# Substitutions in a minibinder against an ArpU family phage regulator

The target was an ArpU family phage transcriptional regulator from Lactobacillales, possibly a single domain of it. Its site was a mostly helical surface where aromatic and aliphatic side chains lay among charged ones.

Target sequence: MTTLLPDVDVEATKKNARRVLRQYSRLEREAGKNYSQRLTVEISDMPRGSASIKSTPIEDMVTKKVTAEKKVWEILEAIYLLPRLSKEILWYSYIDKDHWSVTKIARALDYSDKAIEKYKSRALIEFAEAYHAKQLTVYKMYD

Starting 81-residue minibinder: PPPSFDADFDLKILAYMLARRFRDDDDDDDDDRMVAIVYAILRRYENGGPSSDDLYVFASRNGISPSLVSRIIREFRRFRQ

In silico complex, binder last:
């Protein structure tokens, strides 16, 4: 009785899920290829206030790479845990290099665009619940 | 039915995840090749089990050490549970 959960704020929860999922391409790049390009940019364009103090940009790049790899894995693991249709929709939308449109997904899966929009909305909520790195699900705060 | 309802979709996702997890940064092969190799290893594992000589022969021919095969299979079993 005492652990009554409030209703989910669907729109806020979906917004949080999209924010994480949209980072995937950047995180994948940071985990795999960011080292040499990052170093060049940091040397030529560092902010004046702290540029000369950062004496080990290579160590910062390695830490950023390891952190990005962890976040990539956390996203992929959460997607894998989803029901099959939800997993497919989010994979093609955010993980596949082409970032499929709703229309392309609908054609590939033999659904209407409207059905895929509905199922994608559900998939985002499910992703938020499966994601371990931080709480993405938002609950309504007042009656 | 669409190809994405293929019984292998979950296996293809796991192959991508595990290929990425165990890929070396200095590997110059494209990601698609590593994913295909891991997918084939996992499919052989499901067909023949952990003692299949075919699995390890295939892996060796594609440059995947027995220790790496064991790590791939261990992670696969964790997700399959």
């Amino acid at each position: 009785m005492t652990t009554l959960l409030p209703d989910v704020d669907v729109e806020a929860t979906k917004k949080n899920a999209r924010r994480v999922l949209r980072q995937y391409s950047r995180l994948e790049r940071e985990a795999g290829k960011n080292y040499s390009q990052r170093l060049t940019v940091e040397i030529s364009d560092m902010p004046r206030g702290s540029a000369s103090i950062k004496s080990t940009p290579i160590e910062d790049m390695v830490t950023k790479k390891v952190t990005a790899e962890k976040k990539v894995w956390e996203i992929l693991e959460a997607i894998y845990l989803l029901p099959r249709l939800s997993k497919e929709i989010l994979w093609y939308s955010y993980i596949d290099k082409d970032h499929w449109s709703v229309t392309k997904i609908a054609r590939a899966l033999d659904y209407s665009d409207k059905a895929i929009e509905k199922y994608k909305s559900r998939a985002l909520i499910e992703f938020a619940e499966a994601y371990h790195a931080k709480q993405l699900t938002v609950y309504k705060m007042y009656d | 039915p669409p190809p994405s309802f293929d019984a292998d979709f979950d296996l293809k996702i796991l192959a991508y995840m595990l290929a990425r997890r165990f890929r070396d940064d200095d590997d110059d092969d494209d990601d698609d090749r590593m994913v295909a190799i891991v997918y084939a290893i996992l499919r052989r594992y499901e067909n023949g089990g952990p003692s299949s000589d075919d699995l390890y022969v295939f892996a060796s021919r594609n440059g995947i050490s027995p220790s790496l095969v064991s790590r791939i299979i261990r992670e696969f079993r964790r997700f399959r549970q």

Every structure and binding effect described here was predicted by computation, not measured.

At the start, binder helix 1 laid Phe9, Ile13, Leu14, Tyr16 and Met17 across a patch formed by target Trp73, Leu76, Tyr80 and Trp91, with binder Phe79 joining from helix 4. Each mutant was built on the working design, meaning the best so far, and compared with it.

## 1. R20Y

R20Y ranked lower than the start and was dropped. Binder Arg20, in helix 1, had formed salt bridges with target Glu28 and Glu69, whereas tyrosine kept only the packing against target Val72. Losing those charge pairs probably accounted for the decline.

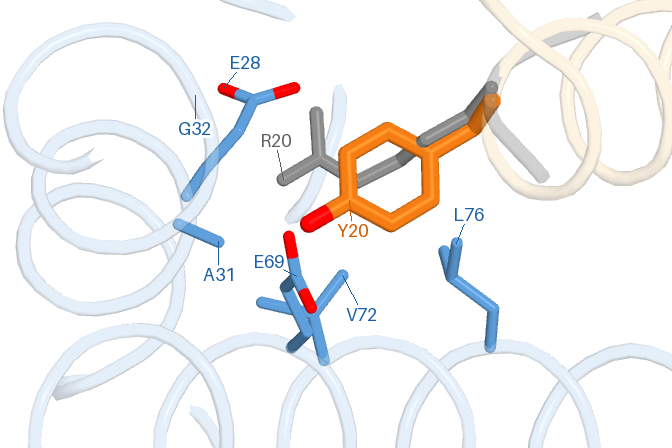
R20Y is shown with the old side chain gray, the new one orange, and target residues including Glu28, Glu69 and Val72 blue. Throughout, dashed lines are the polar contacts of just the one model drawn; some don't hold up in repeat predictions, and the text doesn't count them.

## 2. Y16R/L18F/R20Y

Y16R/L18F/R20Y improved predicted binding and became the working design. In a shifted pose, binder Arg16 replaced tyrosine's hydrogen bonds to target Tyr24 and Glu28 with a salt bridge to Glu28, still lying against target Leu76 and Trp91. Binder Phe18 newly reached target Trp73, and binder Tyr20 hydrogen-bonded to target Glu28. Arg16 may have supplied the charge that R20Y alone removed, although its effect was not separated from that of Phe18.

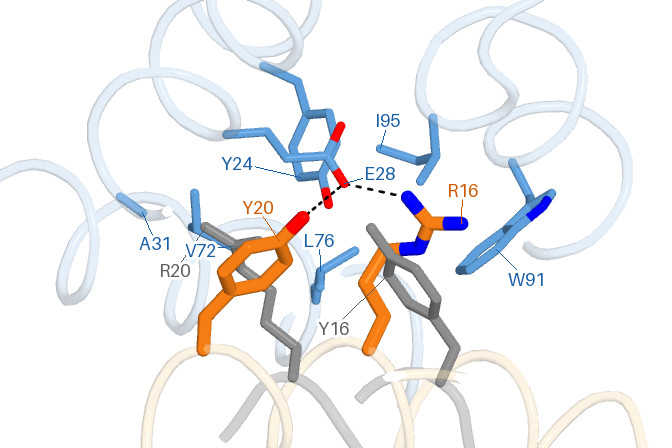
R20Y and Y16R appear with target Tyr24, Glu28, Leu76 and Trp91.

## 3. M17L

M17L was strongly disfavored by the calculation and was discarded. Binder Met17 had nestled among target Trp73, Leu76 and Glu77, and the mutant could not be placed reliably. That spot may need methionine's reach and flexibility, which branched leucine lacks.

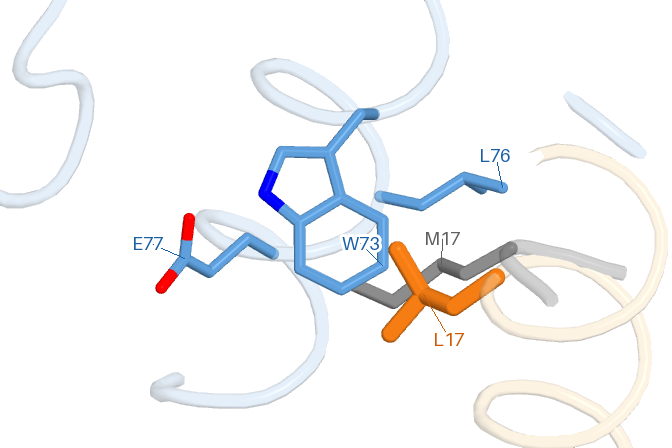
M17L is drawn beside target Trp73, Leu76 and Glu77.

## 4. E46L

E46L ranked far lower and was not kept. Neither side chain at this helix 2 position held a stable contact with the target. The pose moved, but the contacts did not explain the loss.

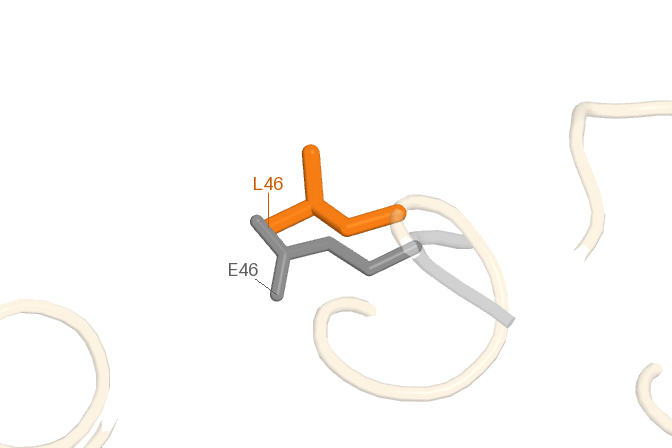
E46L is shown with no target residue near enough to draw.

## 5. D29L

D29L was favored by the calculation and entered the working design. This binder loop position made no lasting target contact before or after. A close approach between binder Arg23 and target Lys65, both positive, disappeared, so the benefit may have been indirect.

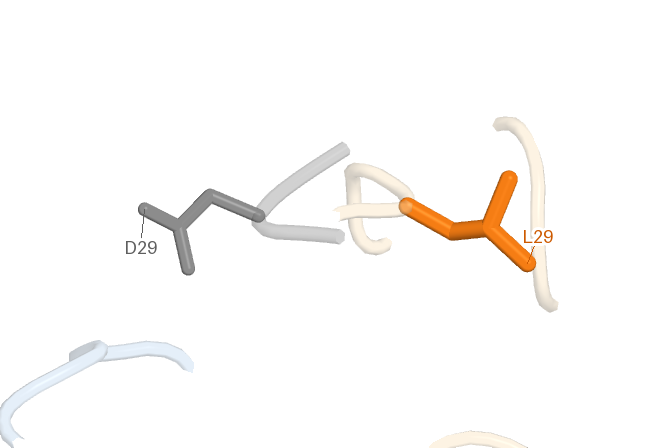
D29L is shown with the old binder laid onto the new pose and no target residue in range.

## 6. K12R/G48S/E75D

K12R/G48S/E75D greatly reduced predicted binding and was set aside. Binder Lys12 had rested on target Trp91, which arginine only grazed. In helix 4, the shorter Asp75 lost glutamate's contact with target Trp73, while binder position 48 stayed off the interface. Poorer coverage of both tryptophans was a plausible cause, but no substitution was isolated.

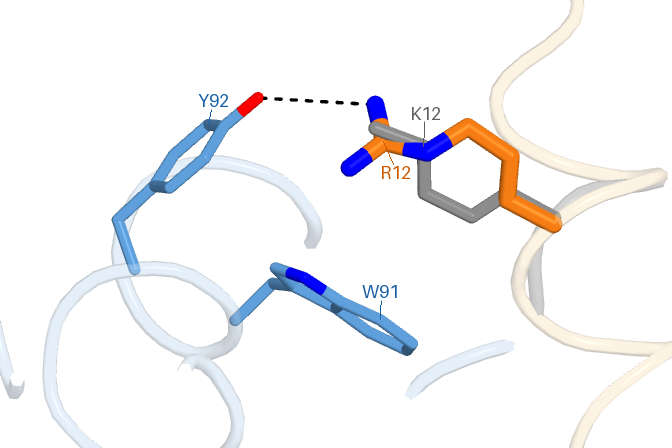
K12R appears next to target Trp91 and Tyr92.

## 7. F18W

F18W was far inferior by the score, so phenylalanine stayed. The larger ring hardly reached target Trp73, and binder Glu75 also lost its contact there. The indole probably could not settle where the phenyl ring had fitted.

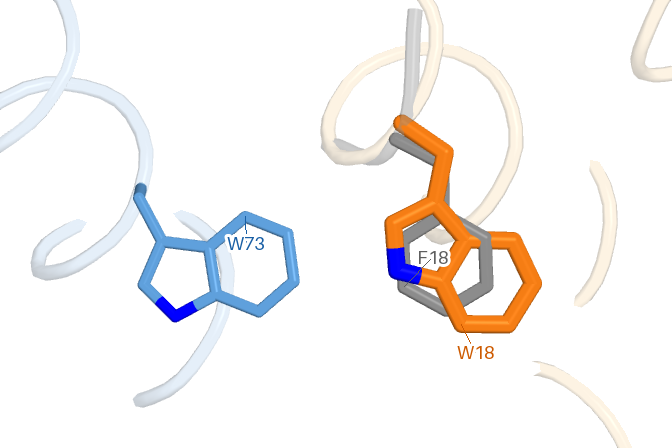
F18W is drawn with target Trp73.

## 8. F9L/D26E

F9L/D26E ranked higher, and both substitutions were carried forward. Binder Leu9 retained the packing against target Lys87, Glu88 and Trp91, while binder Glu26, in a loop, just brushed target Lys33. Near the binder's N terminus, Pro3 gained contact with target Tyr111, and Ser4 met target Arg84 and hydrogen-bonded to target Glu88. The smaller leucine may have let this segment settle closer, though either substitution could have contributed.

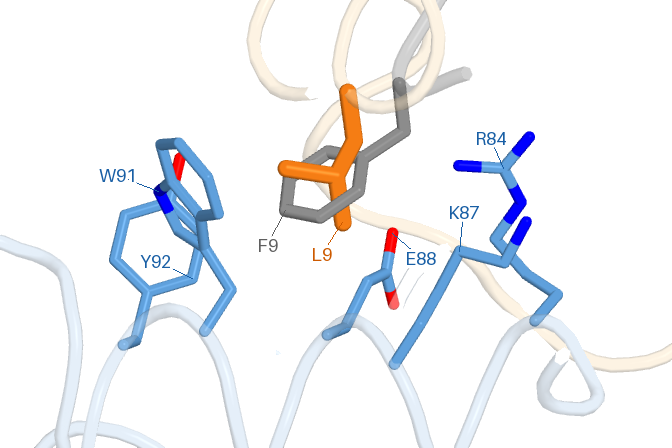
F9L is shown among target Arg84, Lys87, Glu88, Trp91 and Tyr92.

## 9. S51D

S51D left predicted binding essentially unchanged and was not adopted. This loop position engaged the target in neither form. A salt bridge appeared between binder Asp32 and target Lys97 without evident benefit.

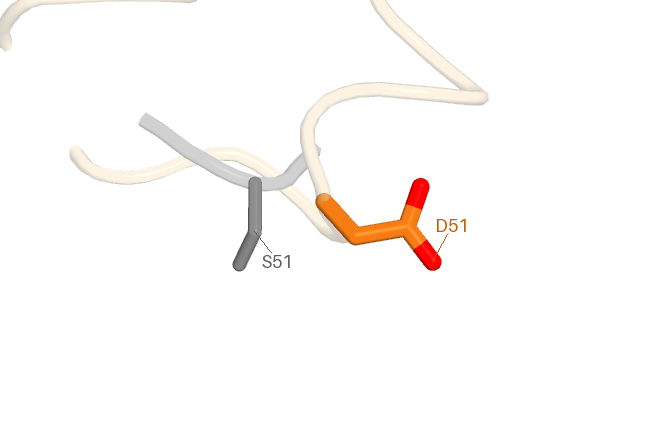
S51D appears with no target residue close enough to include.

## 10. P3Y/L9S/M17I

P3Y/L9S/M17I was predicted to diminish binding sharply and was rejected. No trustworthy pose emerged. Previously, binder Pro3 had touched target Tyr111, while binder Leu9 and Met17 had covered target Trp91 and Trp73, respectively. The result echoed M17L, another branched replacement, but polar Ser9 or bulky Tyr3 could also have been responsible.

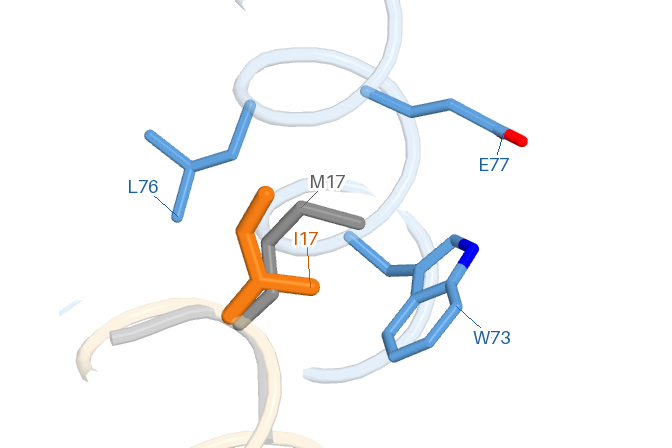
M17I is laid onto the earlier design's pose beside target Trp73, Leu76 and Glu77.

## 11. L11V/P50G/F79M

L11V/P50G/F79M ranked about level with the working design, which stayed in place. Binder positions 11 and 50 had no persistent target contacts. Binder Met79 gave up phenylalanine's packing on target Trp73 and Glu77 but kept both the packing and the backbone hydrogen bond with target Tyr80, perhaps the more useful partner.

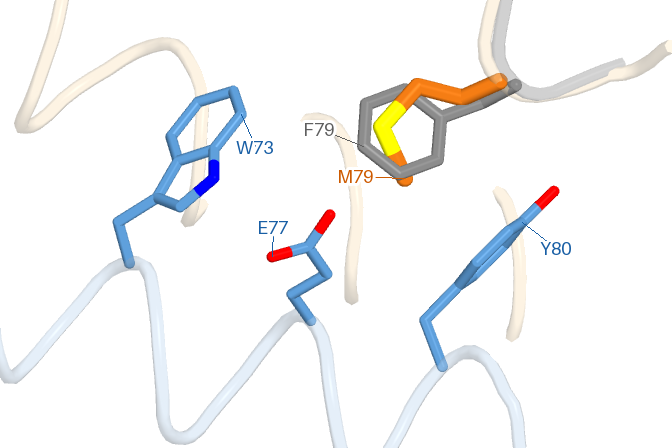
F79M is drawn with target Trp73, Glu77 and Tyr80.

## 12. P3E/D31E/F79S

The calculation heavily disfavored P3E/D31E/F79S, and it was dropped. Binder Glu3 and Ser79 only skimmed target Tyr111 and Tyr80, where proline and phenylalanine had packed. In helix 2, Glu31 still touched target Gly32 but lost aspartate's hydrogen bond to the backbone of target Lys33. Binder Asp24 and Asp25 lost their bonds to that lysine too. Any of these losses could have mattered.

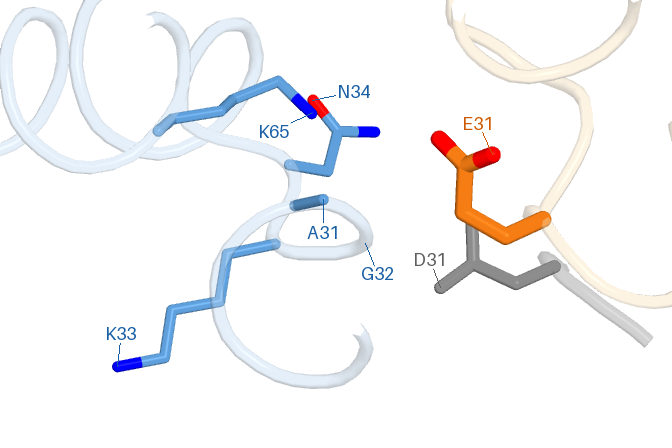
D31E appears with target residues including Gly32, Lys33 and Asn34.

## 13. Y20R

Y20R ranked far lower, so tyrosine was retained. Binder Tyr20 had by then been lying against target Glu28, Ala31 and Gly32, and the reversion gave no dependable pose. Since arginine had been preferred in the starting design, the choice evidently depended on context. With binder Arg16 already paired to target Glu28, a second arginine one turn away may have competed with it.

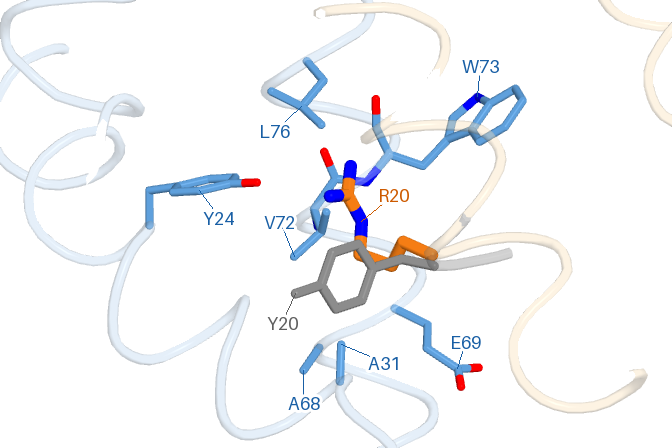
Y20R is laid onto the earlier design's pose near target Ala31, Glu69 and Val72.

## 14. K12L/R23E/D27G

K12L/R23E/D27G was much inferior by the score and was discarded. Binder Leu12 packed against target Leu39 and Trp91 but could not make lysine's hydrogen bond to target Tyr92. In the binder loop, Glu23 exchanged one like-charge neighbor, target Lys33, for another, target Glu69. Binder Gly27 lost aspartate's salt bridge and backbone hydrogen bond to target Lys33. The pose also shifted, leaving several possible causes.

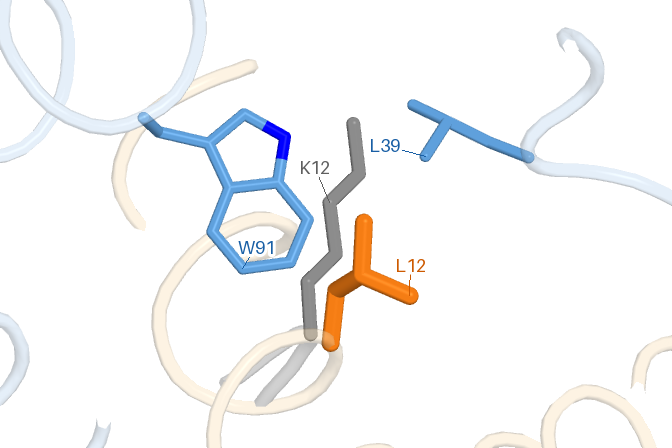
K12L is shown with target Leu39 and Trp91, the old binder laid onto the new pose.

## 15. F5Y/E26D/R78E

F5Y/E26D/R78E reduced predicted binding and was not kept. Binder Tyr5 still touched target Tyr92, Ala108 and Leu109, but lost phenylalanine's contacts with target Glu88 and Trp100. The added hydroxyl may have suited this largely nonpolar niche poorly. However, binder Asp26 also lost a glancing contact with target Lys33, while binder position 78 remained unengaged.

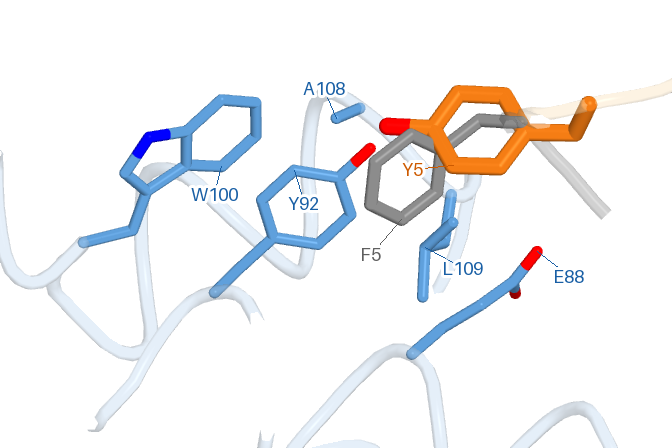
F5Y appears among target Glu88, Tyr92, Trp100, Ala108 and Leu109.

## 16. F79M

With F79M alone, predicted binding was about unchanged, and phenylalanine stayed. Methionine kept only the packing against target Tyr80. This suggested that the other contacts at this position, including the backbone hydrogen bond, were dispensable.

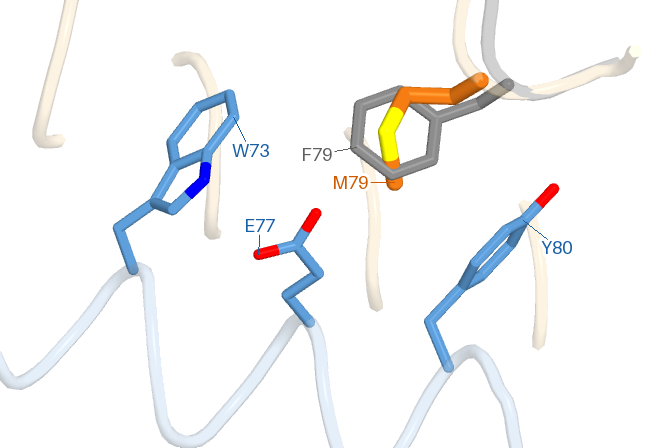
F79M is shown beside target Trp73, Glu77 and Tyr80.

## 17. M17K/R21N/D24R

M17K/R21N/D24R was strongly disfavored by the calculation and was set aside. Binder Lys17 formed a salt bridge with target Glu77 but no longer packed against target Leu76. Binder Asn21 scarcely reached target Trp73, where arginine had rested, and binder positions 24, 25 and 31 lost hydrogen bonds to target Lys33. The new charge pair apparently could not offset the combined losses.

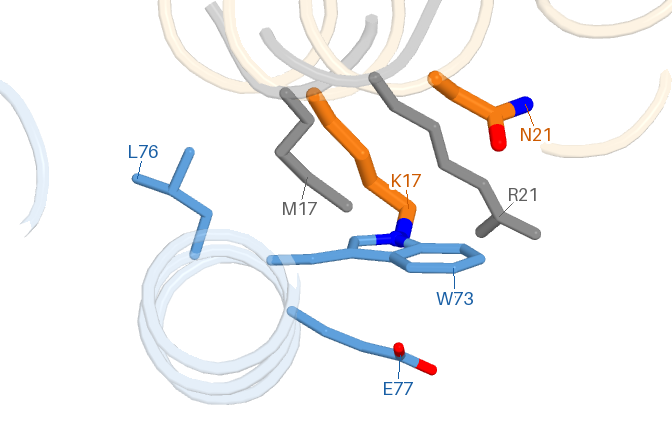
M17K and R21N are drawn with target Trp73, Leu76 and Glu77.

## 18. S67E/F79M

S67E/F79M ranked roughly the same and did not replace the working design. Binder position 67, in helix 4, had no stable target contact either way. Binder Met79 again leaned on target Tyr80, this time with the backbone hydrogen bond intact.

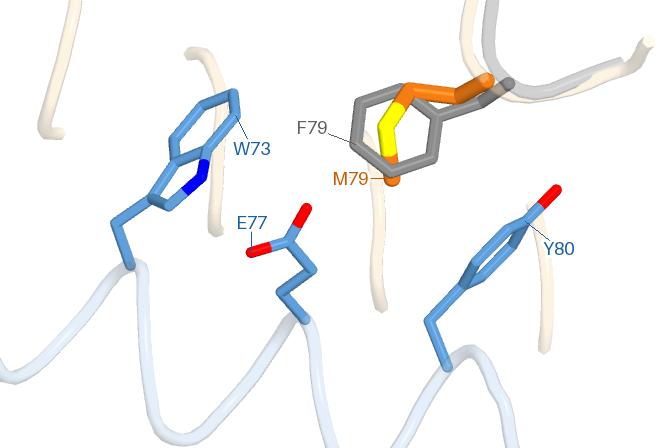
F79M appears alongside target Trp73, Glu77 and Tyr80.

## 19. R16S/F18V

R16S/F18V was predicted to diminish binding greatly and was rejected. Binder Ser16 lost the salt bridge to target Glu28 and most of the contact with target Leu76 and Trp91. Binder Val18 no longer held target Trp73. Both side chains were probably too short, though their effects were not separated.

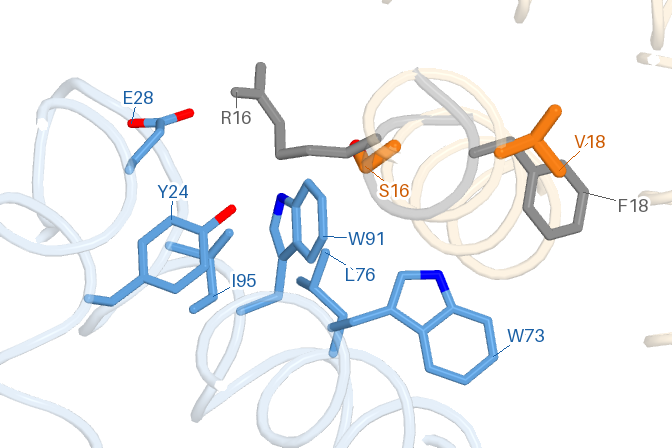
R16S and F18V are shown with target Glu28, Trp73, Leu76 and Trp91.

## What this target wants from a binder

The best design was mutant 8, which carried F9L/Y16R/L18F/R20Y/D26E/D29L relative to the start. It ranked far higher than the starting design, and its interface was predicted with confidence.

Final sequence: PPPSFDADLDLKILARMFAYRFRDDEDDLDDDRMVAIVYAILRRYENGGPSSDDLYVFASRNGISPSLVSRIIREFRRFRQ

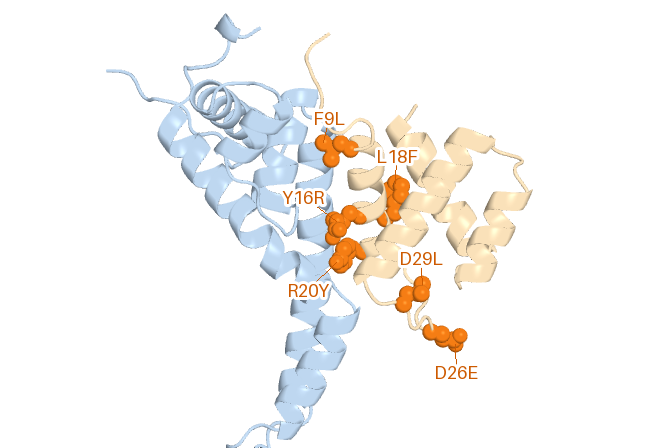
The final complex is shown with the target pale blue, the binder pale orange, and side chains that differ from the start as orange spheres.

The predictions favored a helix covering target Trp73, Leu76, Tyr80 and Trp91 with nonpolar side chains, here binder Leu9, Ile13, Leu14, Met17 and Phe18. Single substitutions supported flexible methionine over leucine at position 17 and phenylalanine over tryptophan at 18. Binder position 79 accepted either phenylalanine or methionine against target Tyr80.

Around that core, the favored designs paired binder Arg16 with target Glu28, alongside tyrosine at binder position 20. They tucked binder Phe5 against target Tyr92 and Trp100, laid binder Lys12 across target Trp91, and matched binder Asp10 to target Arg84 and Lys87. An acidic binder loop held target Lys33, largely through backbone hydrogen bonds. Support for these features came mostly from modelled contacts and combined substitutions.

The predictions argued against arginine at both binder positions 16 and 20, and against combinations that put very short side chains in the core or loosened the loop's hold on target Lys33. Positions outside the interface also needed checking, since replacing an acidic residue with leucine was favored at binder position 29 but strongly disfavored at 46.